The target is a bacterial plasmid stabilization protein.

Target sequence: MSKYKIFETNRFLDDLEDVGSNLRKKIYNKIQNYAYPQLKINPYYGQNIKKLINYDPPTWRYRIGDYRLFYEIEQKENIIYIIAIEIRHKAY

Starting binder sequence: SAGERIFNYAMIKYGLSEDGEEGEAVRKAVMEAFGVKSVSEIDAEKDEKRMEEIVKEEVEKWRKSQ

All structures here, and the effect of every replacement, are inferred from computation rather than measured.

## Round 1: positions 11 and 18

The binder receives Met11→Glu + Glu18→Ile. Met11, in helix 1, rests on target Tyr55, while Glu18, in the following loop, forms salt bridges with target Lys50 and Arg61.

The calculation disfavors the pair, so the starting design remains the parent, the best design so far. The variant has no reliable placement on the target. Either the lost salt bridges or a charge beside the aromatic ring could be responsible.

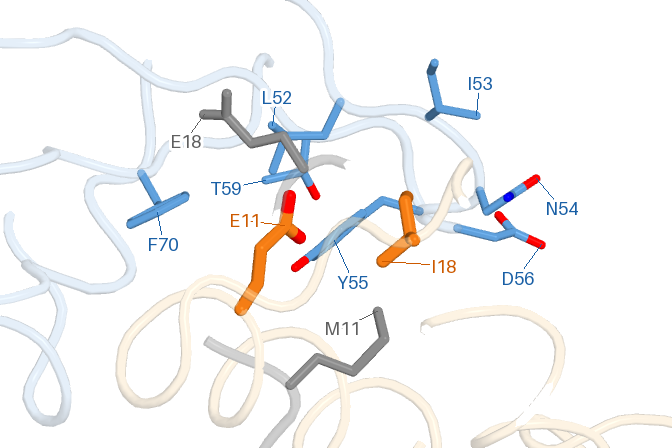
Met11→Glu + Glu18→Ile is overlaid on the parent's pose near target Leu52, Tyr55 and Phe70, with old side chains gray, new ones orange and target residues blue. In every panel, a dashed line is a polar contact in that particular model; the text goes by what most predictions agree on, which may be fewer bonds.

## Round 2: position 16

Leu16→Asp changes a binder loop residue that has no consistent target contact.

This replacement is strongly favored and enters the parent. Asp16 only grazes target Arg88, too little to explain the gain. An acid may simply suit this positively charged neighborhood better than a hydrophobic side chain.

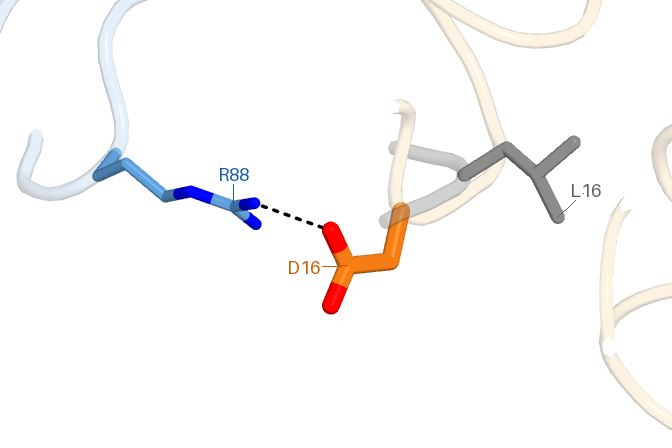
Leu16→Asp is shown beside target Arg88.

## Round 3: positions 8, 13 and 17

Next comes Asn8→Leu + Lys13→Arg + Ser17→Pro. In helix 1, Asn8 touches target Tyr55 and hydrogen-bonds to the backbone of target Asp56, while Lys13 pairs with target Asp15. In the loop, Ser17 lies against target Phe70.

The calculation favors the set, and all three carry forward. Leu8 and Pro17 stay against their aromatic partners, Arg13 has no lasting contact, and binder Phe7 now meets target Tyr55. Proline may stiffen the loop, but the contributions cannot be separated here.

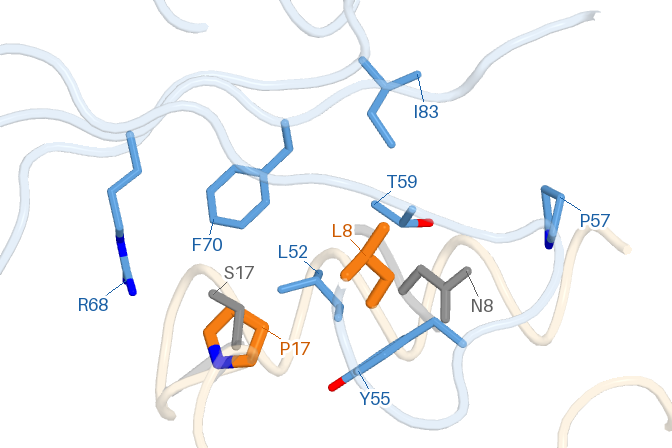
Asn8→Leu and Ser17→Pro appear with target Tyr55, Thr59 and Phe70.

## Round 4: position 13

Arg13→Lys restores lysine where the binder's arginine has no regular partner.

The calculation is essentially indifferent, and the parent keeps Arg13. Lysine also fails to engage the target, which probably makes the two interchangeable.

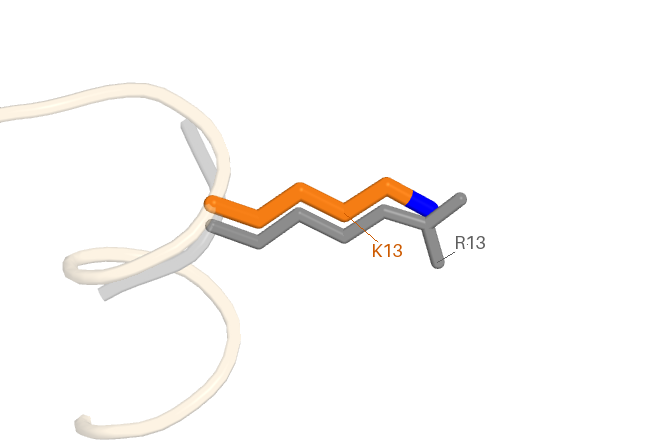
Arg13→Lys is shown with no target residue close enough to draw.

## Round 5: positions 17, 18 and 24

The replacements are Pro17→Gly + Glu18→Asn + Glu24→Lys. Pro17 sits on target Phe70, and Glu18 now pairs with target Lys50, Arg61, Arg63 and Arg68. Glu24, in helix 2, brushes target Asn54.

The combination is strongly disfavored and dropped. No dependable pose emerges. Glycine may loosen the loop just as asparagine removes its attraction to the basic patch.

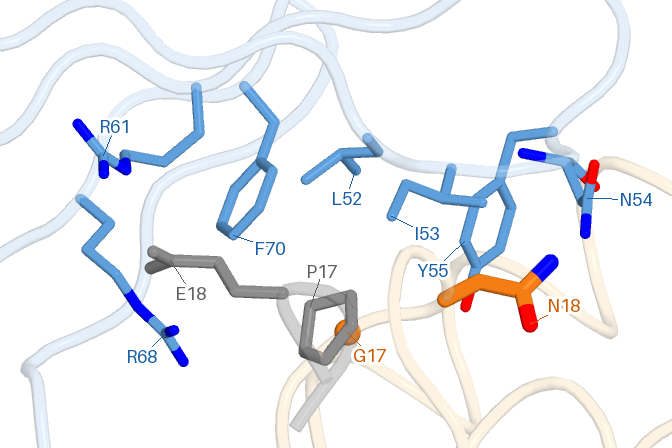
Pro17→Gly and Glu18→Asn are overlaid on the parent's pose near target Arg61, Arg68 and Phe70.

## Round 6: positions 4, 9 and 16

Glu4→Leu + Tyr9→Leu + Asp16→Met makes three binder positions nonpolar. In helix 1, Glu4 hydrogen-bonds to the backbone of target Asp56, and Tyr9 lies against target Arg11 and Ala84. Asp16 now forms a salt bridge with target Arg68.

The calculation heavily disfavors this variant, and the parent stands. Its placement is uncertain. Losing the charge of Asp16 is a plausible cause, though either leucine may contribute.

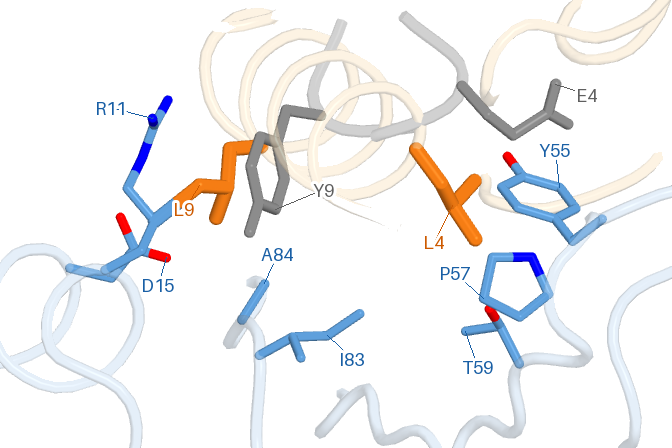
Glu4→Leu and Tyr9→Leu appear with target Arg11, Tyr55 and Ala84.

## Round 7: positions 13 and 20

In Arg13→Lys + Gly20→Pro, the arginine has no stable target contact, while Gly20, early in helix 2, just reaches target Ile53.

Favored by the calculation, this pair becomes the new parent. Pro20 settles against Ile53, and Lys13 remains unengaged. Since Arg13→Lys alone is neutral, proline probably supplies the gain. Its ring adds nonpolar surface, and its restricted backbone suits the start of a helix.

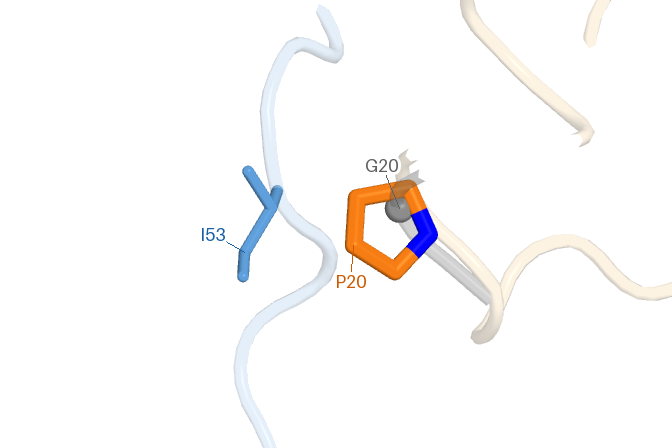
Gly20→Pro is shown beside target Ile53.

## Round 8: positions 12 and 15

The binder takes Ile12→Asn + Gly15→Glu. Ile12, in helix 1, contacts target Phe70 and Glu86, whereas loop residue Gly15 has no consistent partner.

The result is strongly disfavored, and neither replacement is kept. The complex cannot be modelled with confidence. A polar amide may be a poor match for Phe70, and the loop may need glycine's backbone freedom.

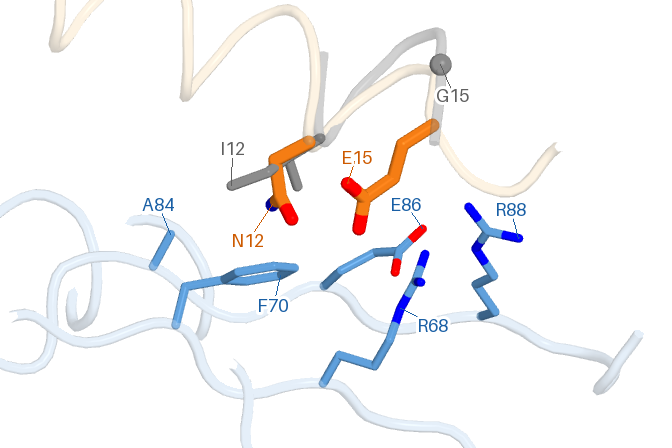
Ile12→Asn + Gly15→Glu is overlaid on the parent's pose near target Phe70, Glu86 and Arg88.

## Round 9: positions 17 and 18

Pro17→Ile + Glu18→Asp alters the loop where proline meets target Phe70 and glutamate pairs with target Lys50, Arg61 and Arg68.

The calculation disfavors it by a wide margin, leaving the parent in place. Ile17 reaches target Leu52 and Tyr55 as well as Phe70, but Asp18 keeps only the Arg68 bridge. The added packing apparently cannot offset a shorter acid, a looser loop, or both.

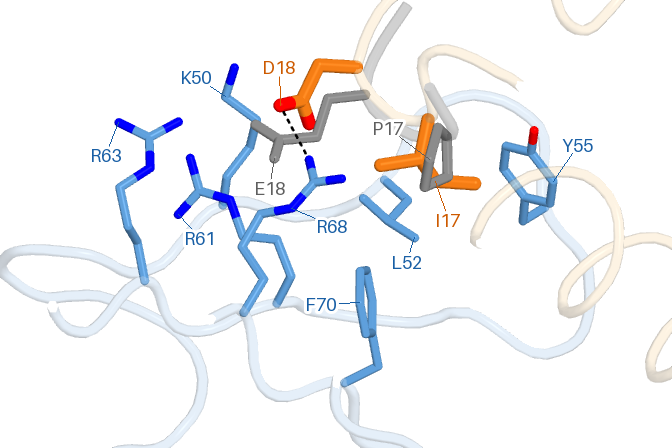
Pro17→Ile + Glu18→Asp appears with target Lys50, Arg61, Arg68 and Phe70.

## Round 10: positions 9 and 18

Tyr9→Ile + Glu18→Thr introduces two beta-branched residues. Tyr9 rests on target Arg11 and Ala84, and Glu18 bridges to the target's basic patch.

This pair is strongly disfavored and set aside. No trustworthy pose is found. Threonine cannot form salt bridges, a likely cost, and isoleucine lacks tyrosine's broad ring.

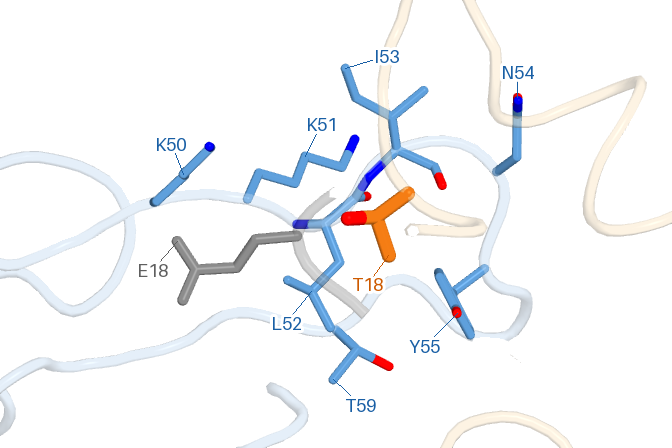
Glu18→Thr is overlaid on the parent's pose near target Lys50 and Leu52.

## Round 11: positions 12 and 17

Ile12→Tyr + Pro17→Met enlarges two binder residues that share target Phe70. Ile12 also touches target Glu86.

The calculation sharply disfavors the change, so the parent holds. Both newcomers still meet Phe70, with Tyr12 trading Glu86 for target Ala84 and Met17 adding target Leu52 and Tyr55. These contacts do not explain the loss, though crowding or lost loop rigidity might.

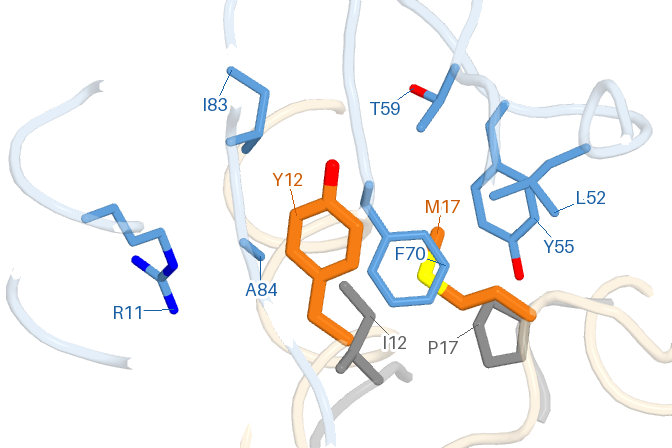
Ile12→Tyr + Pro17→Met appears with target Leu52, Tyr55, Phe70 and Ala84.

## Round 12: position 8

Leu8→Asn restores the starting residue where leucine lies against target Tyr55 and Thr59.

It is neither favored nor disfavored, and Leu8 stays. Asn8 keeps Tyr55 and regains the hydrogen bond to the backbone of target Asp56, while binder Phe7 loses Tyr55. Polar bonding seems to balance lost packing. Together with round 4, this points indirectly to Pro17 as the source of round 3's gain.

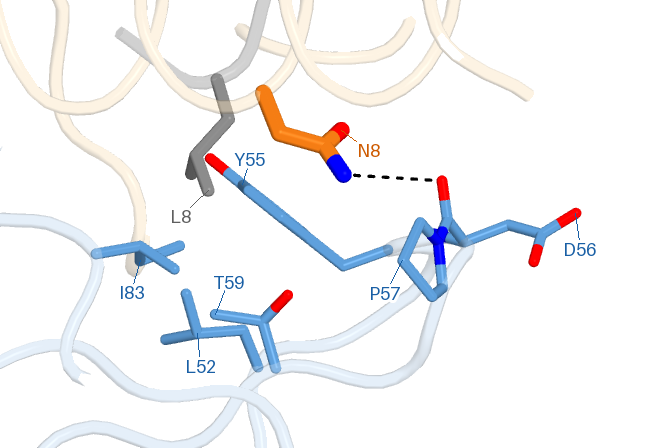
Leu8→Asn is shown with target Tyr55, Asp56 and Thr59.

## Round 13: position 16

Asp16→Trp puts a large aromatic group in place of the loop acid paired with target Arg68.

The replacement is strongly disfavored and discarded. Trp16 spreads over target Leu52, Tyr55, Arg68 and Phe70, but the salt bridge is gone. Binder Pro17 also leaves Phe70, and binder Glu18 loses target Lys50. Tryptophan appears to gain its contacts at its neighbors' expense.

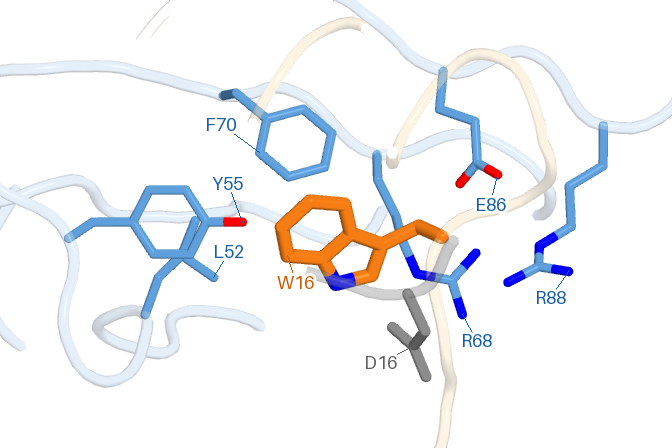
Asp16→Trp appears among target Leu52, Tyr55, Arg68 and Phe70.

## Round 14: positions 4, 7 and 12

Glu4→Gln + Phe7→Ile + Ile12→Val falls entirely in helix 1. Glu4 touches target Asp56, Phe7 meets target Tyr55, and Ile12 contacts target Phe70 and Glu86.

The calculation strongly disfavors the trio, and the parent is unchanged. Gln4 and Val12 keep the same partners, but Ile7 loses hold of Tyr55. The missing aromatic contact may matter, as may valine's smaller volume.

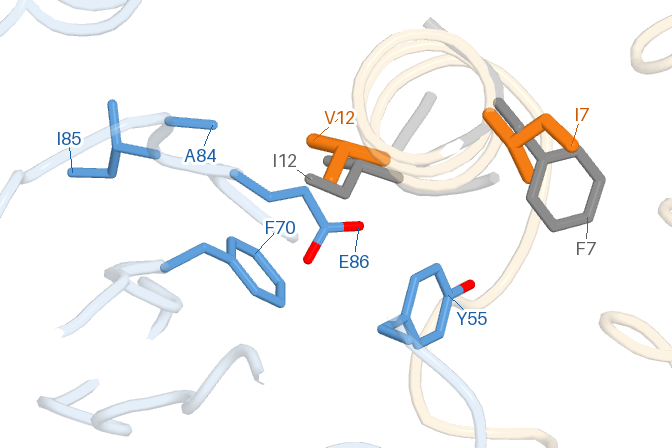
Phe7→Ile and Ile12→Val are shown with target Tyr55, Phe70 and Glu86.

## Round 15: positions 18 and 48

Glu18→Phe + Glu48→Arg replaces two binder acids. Glu18 engages the target's basic patch, while Glu48, in helix 3, lightly touches target Arg11.

Heavily disfavored, the variant goes no further. Phe18 lies against target Lys50, Leu52, Arg61 and Phe70, and Arg48 finds no steady partner. Packing seems a poor substitute for salt bridges here, and Arg48 may also be repelled by Arg11.

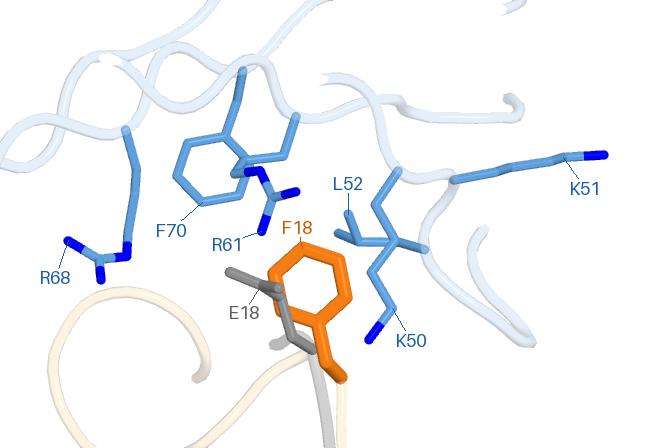
Glu18→Phe appears with target Lys50, Leu52, Arg61 and Phe70.

## Round 16: positions 4 and 18

Glu4→Lys + Glu18→Asp reverses the charge beside target Asp56 and shortens the acid bridging target Lys50, Arg61 and Arg68.

The calculation disfavors the pair, and the parent remains. Lys4 gains a salt bridge to Asp56. Asp18 retains both arginines but holds Lys50 only through a backbone hydrogen bond. As in round 9, aspartate's shorter reach is a plausible cost.

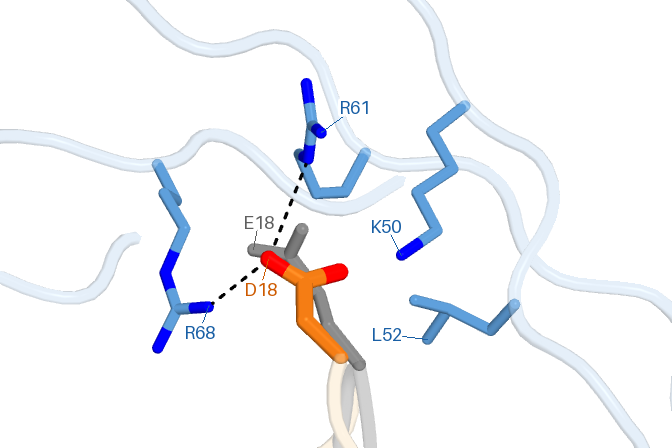
Glu18→Asp is shown with target Lys50, Arg61 and Arg68.

## Round 17: position 24

Glu24→Asn changes a helix 2 residue that leans on target Asn54 and hydrogen-bonds to it.

The calculation shows no real preference, so Glu24 stays. Asn24 preserves the hydrogen bond, suggesting that a negative charge is unnecessary here.

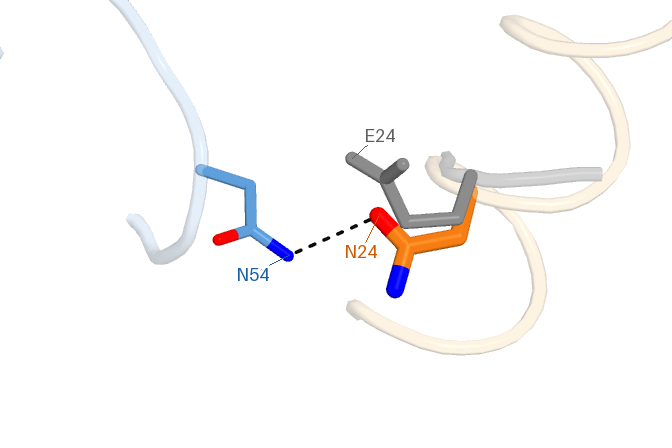
Glu24→Asn is shown beside target Asn54.

## What the target wants

The best design is the parent from round 7, strongly favored over the start and carrying Asn8→Leu + Leu16→Asp + Ser17→Pro + Gly20→Pro.

Final binder sequence: SAGERIFLYAMIKYGDPEDPEEGEAVRKAVMEAFGVKSVSEIDAEKDEKRMEEIVKEEVEKWRKSQ

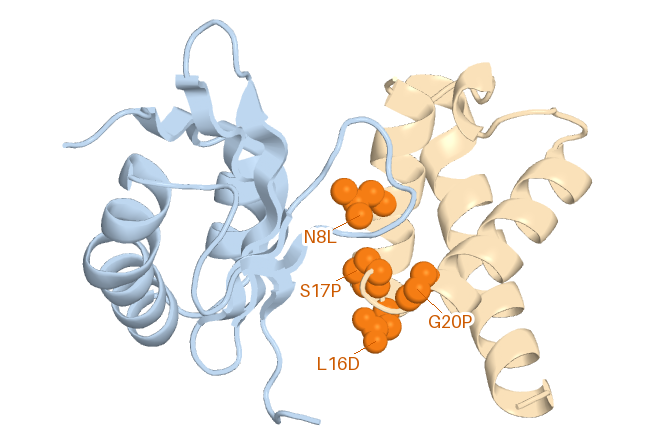
The final complex shows the target in pale blue, the binder in pale orange, and side chains that differ from the start as orange spheres.

The predictions favor an acidic binder loop facing target Lys50, Arg61 and Arg68. Binder Asp16 has the most direct support, outranking both leucine and tryptophan. Position 18 appears to need glutamate's charge and length, since every variant that changes it is disfavored, although each carries other replacements too. Prolines seem to suit position 17, against target Phe70, and position 20, against target Ile53.

Along helix 1, the favored design places Phe7 and Leu8 on target Tyr55, Tyr9 on target Arg11 and Ala84, and Ile12 on target Phe70. Support for positions 7, 9 and 12 comes only from combined replacements. The binder tolerates asparagine at 8 or 24, and lysine or arginine at 13.

For predicted binding, avoid removing the loop's acids or putting bulky residues around target Phe70, even when they add contacts.